Interviewer: The target is a bacterial phosphoribosyltransferase domain-containing protein: MNNLFQHKKFTLHSVGVSNFKIECDAITEEDYKTLAKIISKKYKFKEVYGVPRGGVPFENALKEFKSNDNNNLLIVDDVLTTGNSMQEAKIKFQDKQYDNVFGVVVFSRGDSPNWIKCVFQLDKFFRENV

The starting nanobody, numbered sequentially like the target, is: QVQLVESGGGSVQAGGSLRLSCVASGDFSDLYIVGWFRQAPGKEREGVAALIIRFGVTYYADSVKGRFTVSLDNAKNTVYLQMNSLKPEDTALYYCAAAELELLLDGYRDTWKYWGQGTQVTVSA

Predicted starting complex, target first:
């Protein structure tokens, strides 16, 4: 049903220095399930950790796609702001000796550290060649 | 395959309002983002506003923030751009475009896959 997810609405707010606030409350459990399927097609991970509190629904959707044929840790959150919470989570697990630790966030307003991928980089929506 | 058709353009005096419509047809299963772009004579095409349909997220260029509002009518498969407090510098050919979610994860240059033909907006001083 192509209209199922079109019932969502929200108001864009100006955010901080460059100026939009993202309404993360609009992300539903069904949205996270869809994102989890997409991510599992591109990446393998043995374990997943959602940064509290925004990352927990994302972690829950991703748990079913864990696999033991790798030693990767996936760290997730809903929004990348400063990246401090993601970096703190990465440090929290540094003694577990994962082969790779990588991150995924749903929204970022711009550039992210190389180890974190964004589903939507909001500054790229306005470039036809991005 | 998705097709996009814009309408609602026209001429208006500064301070006026217009509402653009973008009617989408075809297979929507892969569509997650609809955006509005504009191109003024002698300038590069620029993004104006975007709506991430699945998550209900909107994004606005700084030049239109507070004046323009993007919205969705699910029953009509139509995305609107409400343009208020129009200025002469808003004069441009306005395009509706759509992008697929998986393409954005890869960050490829051709993220905006589907484009309408454009509708002209002219704002007189």
């Amino acid at each position: 049903m192509n209209n199922l997810f079109q019932h969502k609405k929200f108001t864009l707010h100006s955010v901080g220095v460059s100026n939009f606030k993202i309404e993360c409350d609009a992300i539903t459990e069904e949205d996270y399930k869809t994102l989890a399927k997409i991510i599992s097609k591109k990446y393998k991970f043995k374990e997943v950790y959602g940064v509290p509190r925004g990352g927990v629904p994302f972690e829950n959707a991703l748990k079913e796609f864990k696999s033991n044929d790798n030693n990767n840790l996936l760290i997730v959150d809903d929004v990348l702001t400063t990246g401090n919470s993601m970096q703190e989570a990465k440090i929290k697990f540094q003694d577990k000796q994962y082969d790779n630790v990588f991150g995924v966030v749903v929204f970022s307003r711009g550039d992210s550290p190389n180890w974190i991928k964004c589903v939507f980089q909001l500054d790229k929506f306005f470039r036809e060649n991005v | 395959q998705v097709q996009l058709v814009e309408s609602g353009g026209g001429s208006v005096q500064a301070g006026g309002s217009l509402r653009l419509s973008c009617v989408a047809s075809g297979d929507f299963s892969d569509l997650y983002i609809v955006g509005w772009f504009r191109q003024a004579p002698g300038k590069e095409r620029e993004g104006v506003a975007a709506l991430i349909i699945r998550f209900g997220v909107t994004y606005y260029a700084d030049s239109v923030k507070g004046r323009f509002t993007v919205s969705l009518d699910n029953a009509k498969n139509t995305v609107y751009l409400q343009m208020n407090s129009l200025k002469p510098e808003d004069t441009a050919l306005y395009y509706c475009a759509a992008a697929e979610l998986e393409l954005l994860l890869d960050g490829y240059r051709d993220t905006w896959k589907y484009w309408g033909q454009g509708t002209q907006v002219t704002v007189s001083a």

Designer: Every structure and outcome here comes from a computed prediction, with nothing measured in a lab.

Interviewer: The first candidate is Y32W/I33V/I52F. Binder Y32 grazes target T34, I33 rests on target F120 and F125, and I52 meets those two plus F107. What happens?

Designer: The trio is predicted to be harmless, with no real gain, so the starting design remains the running best. In a shifted pose, W32 lies against target T34, L35 and F120, V33 keeps the old partners, and F52 adds target L122. This greasy patch seems to accept other hydrophobic shapes.

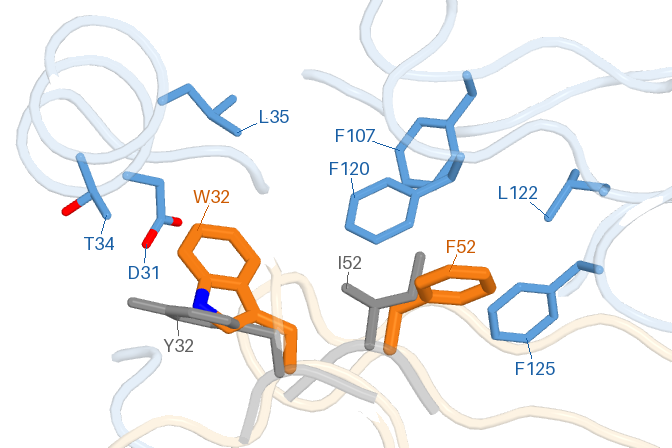
I52F and Y32W near target T34, L35, F107, F120, L122 and F125, with old side chains gray, new ones orange and target residues blue. Dashes in these pictures mark polar contacts in a single prediction; only those that persist from model to model count as bonds in the text.

Interviewer: What about L103W, at a CDR3 leucine with no lasting target contact?

Designer: It ranks about the same and is not kept. The tryptophan finds no steady partner either, which probably explains why its bulk adds nothing.

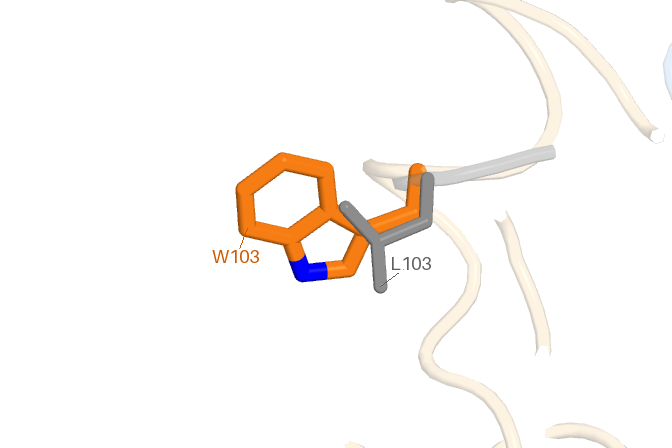
L103W, with no target residue near enough to draw.

Interviewer: Next is I52R/L101A/Y108F. Binder I52 sits on target F107, F120 and F125, L101 on target I38, V119 and F120, and Y108 has no stable partner.

Designer: This is predicted to impair binding severely, and is dropped. The model cannot place the binder reliably, so there are no new contacts to read. Putting a charge among phenylalanines while trimming a hydrophobic contact could be costly, but the changes can't be judged separately.

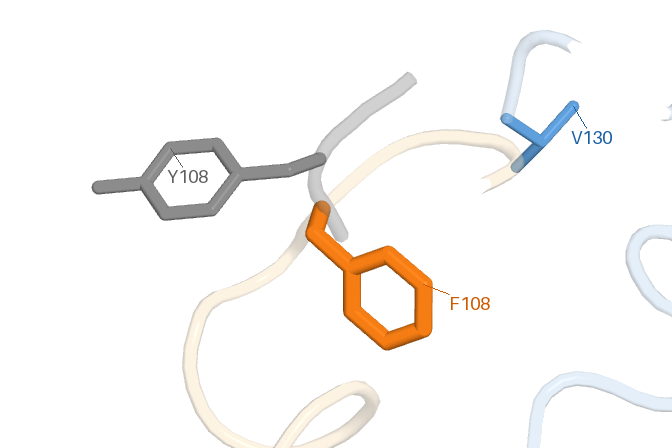
Y108F near target V130, with the variant laid onto the earlier design's pose.

Interviewer: And A50V? That CDR2 alanine touches target F125.

Designer: It ranks better and becomes the running best. The pose moves, and V50 meets both target F125 and F126. A small branched side chain plausibly fills the space beside these rings more snugly.

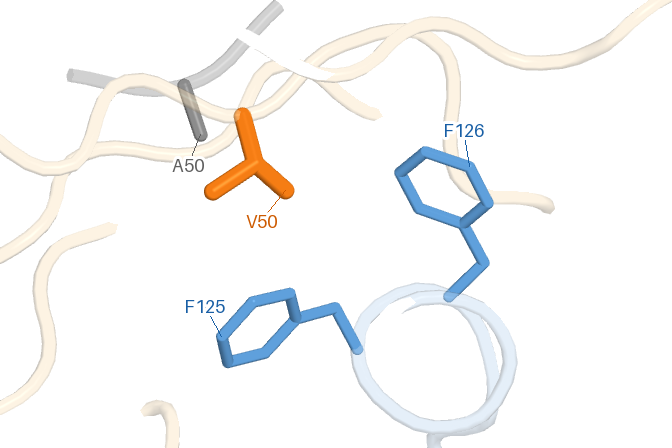
A50V beside target F125 and F126.

Interviewer: How does L104S fare, where the CDR3 leucine now lies against target F120 and F125?

Designer: It is predicted to improve binding and is carried forward. S104 only brushes target C118 and V119, but the binder resettles: its F55 gains a backbone hydrogen bond with target D25, and its V57 reaches target C24. Removing the leucine may let CDR2 seat differently.

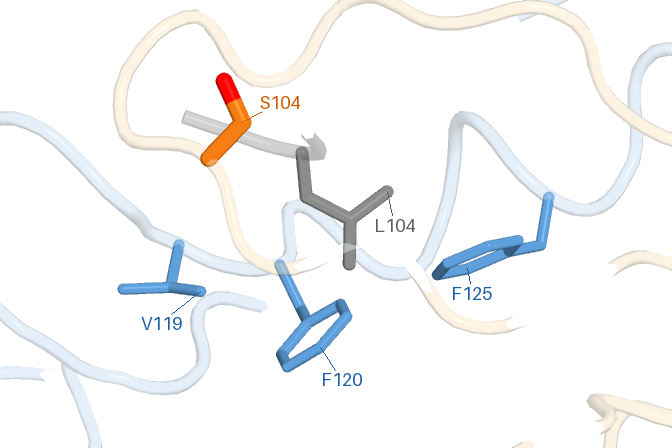
L104S near target V119, F120 and F125.

Interviewer: D30S changes a CDR1 aspartate that makes no consistent target contact. What follows?

Designer: It ranks far worse and is discarded. S30 has no partner either, yet the pose shifts, and binder G47 and F55 lose their backbone bonds to target F126 and D25. The contacts at position 30 don't explain this.

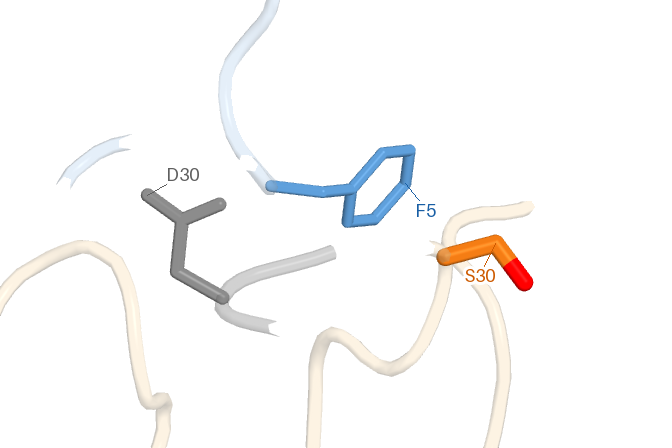
D30S near target F5, with the old binder laid onto the new pose.

Interviewer: Take F55H/G56S/L103I. Binder F55 has that D25 bond and nestles among target I27, D31, F107 and F120. G56 skims target residues including E23 to D25, and L103 now contacts target L35, I38 and F120.

Designer: Together they are predicted to destabilize the complex greatly, so the running best stands. H55 hydrogen-bonds to target D31 but gives up I27, F120 and the D25 bond. S56 meets target F10, and I103 trades target F120 for V119. A polar ring may suit that hydrophobic pocket poorly, though any of the changes could contribute.

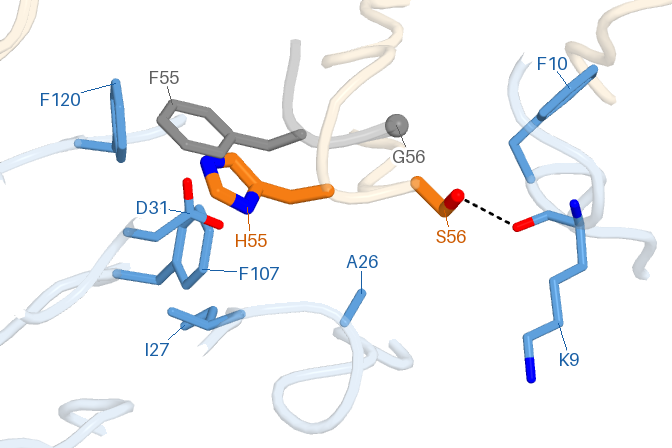
F55H and G56S among target F10, I27, D31, F107 and F120.

Interviewer: What does S104D do, given the serine's faint contact with target C118 and V119?

Designer: It is predicted to be harmful, and serine stays. D104 forms a salt bridge with target K42, while binder G47 loses its backbone bond to target F126. The bridge may not repay the cost of bringing a charge near a hydrophobic surface.

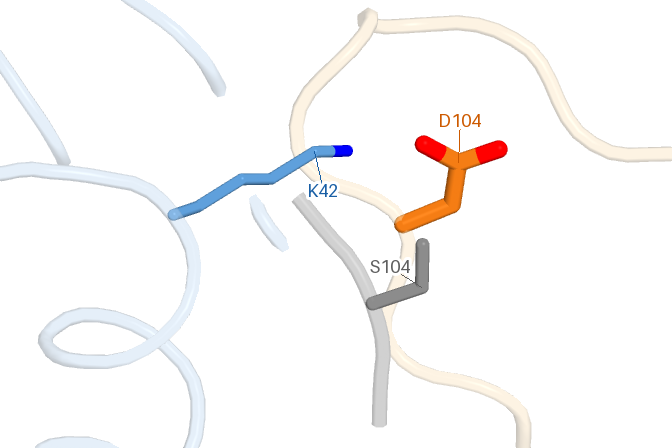
S104D beside target K42.

Interviewer: Now Y108Q, at a CDR3 tyrosine with no steady hold on the target.

Designer: That ranks much worse and is set aside. Q108 finds no partner, the pose moves, and binder G47, D62 and W112 lose their links to target F126, R109 and E128, respectively. The effect looks indirect, perhaps through the loop's shape in this setting.

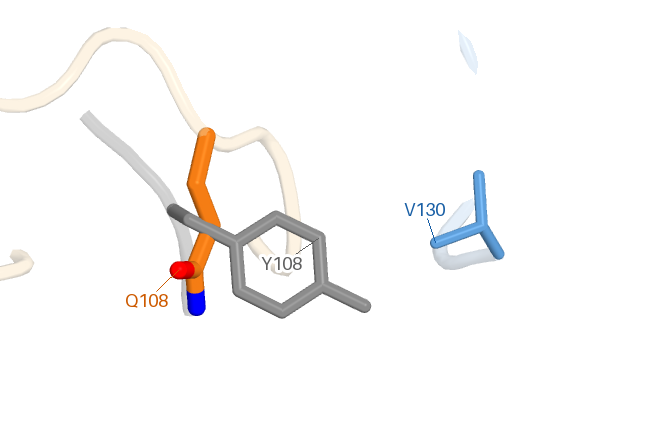
Y108Q near target V130.

Interviewer: In I53D, the CDR2 isoleucine being replaced leans on target F5. How does that go?

Designer: The change is predicted to be very harmful, so isoleucine remains. D53 holds nothing on the target, consistent with a carboxylate being a poor partner for a phenyl ring.

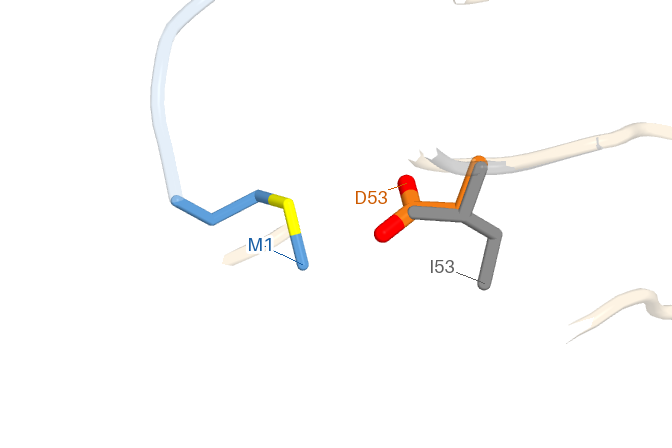
I53D near target M1, with the old binder laid onto the new pose.

Interviewer: What about V50A, restoring alanine where the binder's valine touches target F125?

Designer: It ranks far worse, and valine is retained. A50 reaches target F125 and F126, but the pose shifts, binder I33 leaves F125, and the G47 and F55 backbone bonds disappear. Valine wins in both directions, so its bulk probably matters more than which rings it touches.

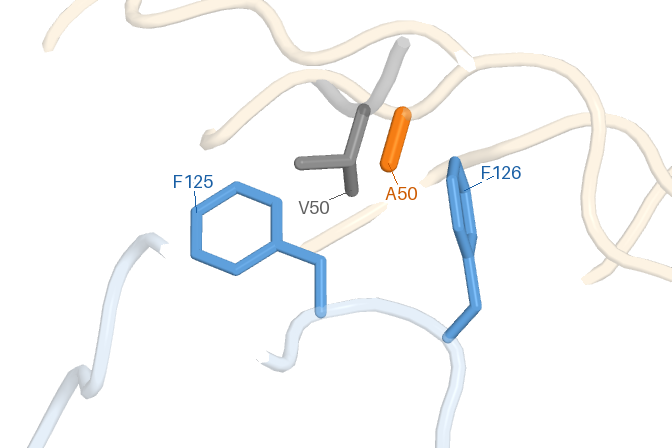
V50A beside target F125 and F126.

Interviewer: T111G removes a CDR3 side chain that just grazes target V130. Does it matter?

Designer: It is predicted to be harmless but no better, so it isn't adopted. G111 lightly brushes target E128 and N129, suggesting a peripheral position.

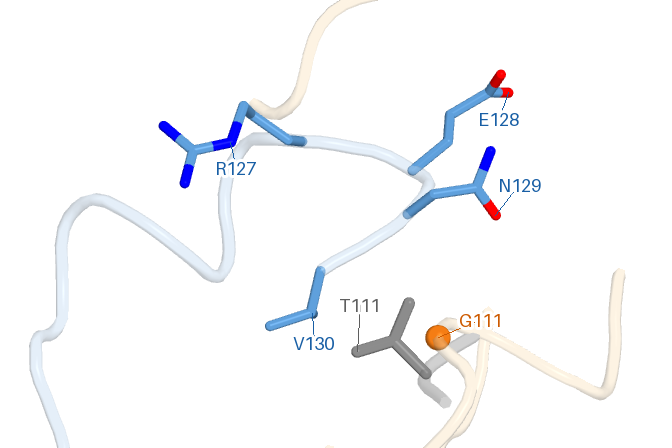
T111G near target R127, E128, N129 and V130.

Interviewer: Consider D106E/Y108Q/D110N in CDR3. Binder D106 has a salt bridge to target K42, Y108 has no regular partner, and D110 just reaches target V130.

Designer: The combination is predicted to stabilize the complex and becomes the running best. E106 keeps the bridge and also lies along K42. Q108 settles against target F120, Q121, K124 and F125, hydrogen-bonding to Q121's backbone. N110 bonds to target K124's backbone and meets F125 and V130. Neutral amides suit exposed backbone, but Y108Q alone ranks much worse, so the gain appears to need one or both of its companions.

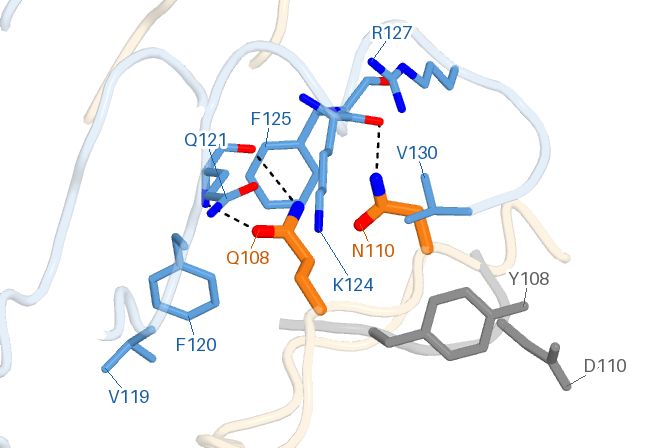
Y108Q and D110N near target F120, Q121, K124, F125 and V130.

Interviewer: What comes of R54G? That CDR2 arginine forms a salt bridge with target D31.

Designer: It is predicted to impair binding sharply and is rejected. G54 only skims target K8, F10, D31 and T34, and in the shifted pose binder F55 leaves target I27 and F107. The bridge likely helps hold the loop in place, and glycine may also loosen it.

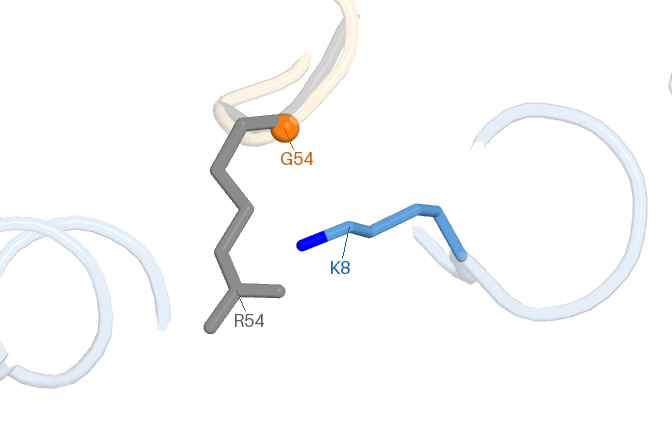
R54G near target K8, with the old binder laid onto the new pose.

Interviewer: Then S29E/L101I/L103Y. Binder S29 brushes target L4 and F5, L101 sits on target F120, and L103 on target L35, I38 and F120.

Designer: This candidate ranks worse, leaving the running best unchanged. E29 has no stable contact, I101 keeps F120, and Y103 adds target T34 to the leucine's partners. With the packing largely preserved, the contacts offer no clear cause.

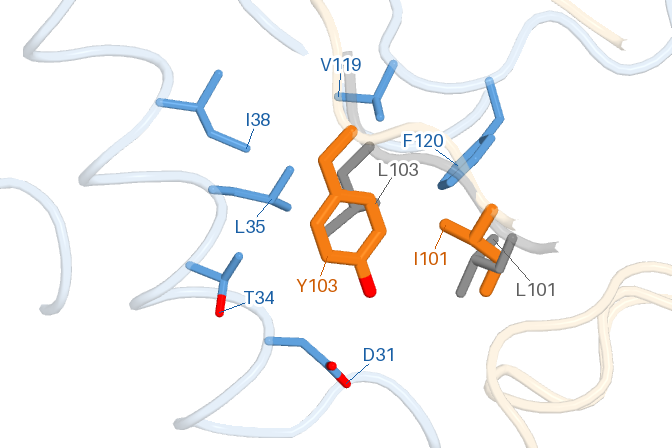
L103Y and L101I near target T34, L35, I38 and F120.

Interviewer: How about G26S/R54S/Q108Y? Binder G26 has no steady contact, R54 pairs with target D31, and Q108 bonds to target Q121's backbone amid F120, K124 and F125.

Designer: The set is predicted to be very harmful and is not kept. The pose moves, S26 finds no partner, S54 merely grazes D31, and Y108 meets only target V130. Losing the salt bridge fits the R54G result, but losing the glutamine's contacts may matter too.

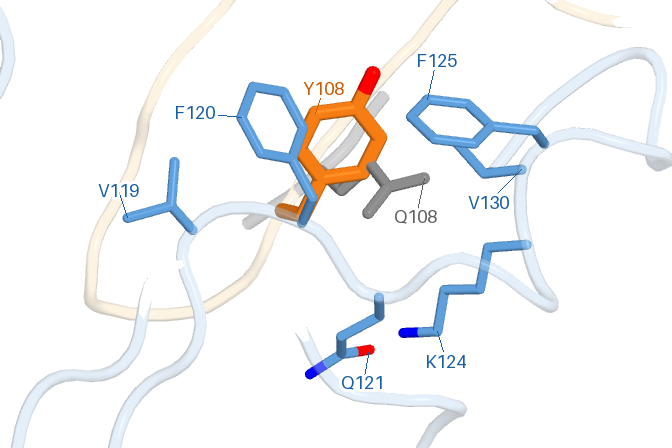
Q108Y near target F120, Q121, K124, F125 and V130.

Interviewer: And S29Y/N110K/W112F? Binder S29 is in light contact with target L4 and F5, and N110 bonds to target K124's backbone. W112 bonds to the backbone of target F125 and R127 while resting on F125 and E128.

Designer: It ranks far worse and is dropped. Y29 meets target K8 and K9. K110 and F112 still touch F125, but the old hydrogen bonds give way to backbone bonds around target E128 and N129, and binder R45 loses its E128 salt bridge as the pose shifts. Phenylalanine lacks tryptophan's ring NH, which may contribute, though no change is isolated.

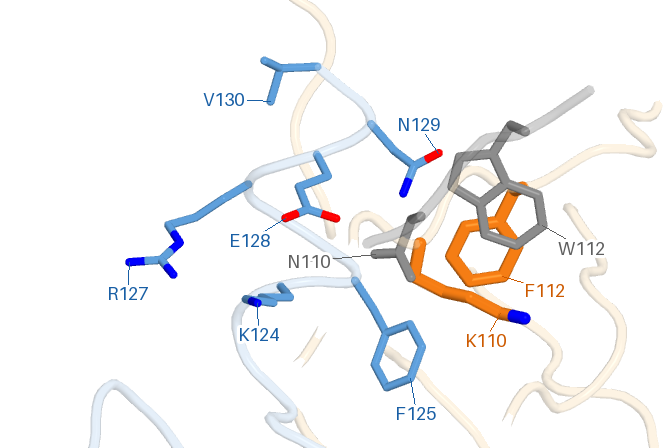
N110K and W112F near target K124, F125, R127, E128 and N129.

Interviewer: Which design comes out best overall?

Designer: The one carrying A50V/L104S/D106E/Y108Q/D110N. It ranks far better than the start, with moderate confidence in its predicted interface. Its sequence is: QVQLVESGGGSVQAGGSLRLSCVASGDFSDLYIVGWFRQAPGKEREGVAVLIIRFGVTYYADSVKGRFTVSLDNAKNTVYLQMNSLKPEDTALYYCAAAELELSLEGQRNTWKYWGQGTQVTVSA

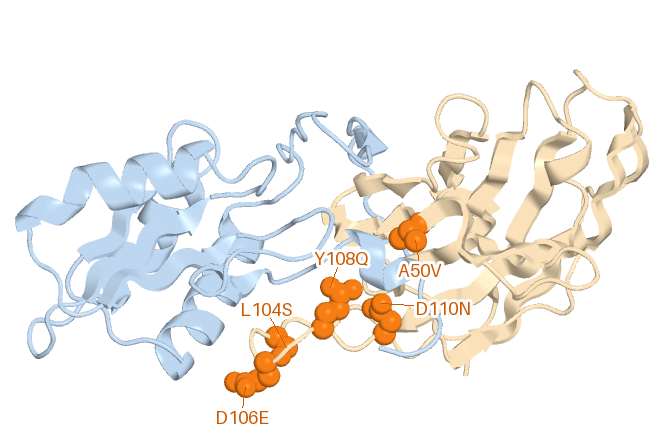
The whole final complex, with the target pale blue, the binder pale orange and side chains that differ from the start as orange spheres.

Interviewer: So what does this target want from a binder?

Designer: The predictions favor hydrophobic cover for its aromatic patch. Binder I33, V50 and I52 meet target F125, F55 meets F107 and F120, Y59 meets L122 and F126, and L101 and L103 meet F120. Valine is preferred to alanine at 50, and a small, uncharged serine to leucine or aspartate at 104.

Around that patch, they favor complementary charges: binder R54 with target D31, E106 with K42, and R45 with E128. The target's backbone from Q121 to R127 takes hydrogen bonds from binder Q108, N110 and W112, with the two amides supported only as a package with E106.

They disfavor aspartate at binder position 53, removing the arginine at 54, and probably polar or charged replacements at 52 and 55. Extra bulk at 32, 52 and 103 shows no benefit in the candidates tried. Nor is a residue without steady contacts automatically free to change, since D30S and Y108Q alone are each predicted to be very harmful.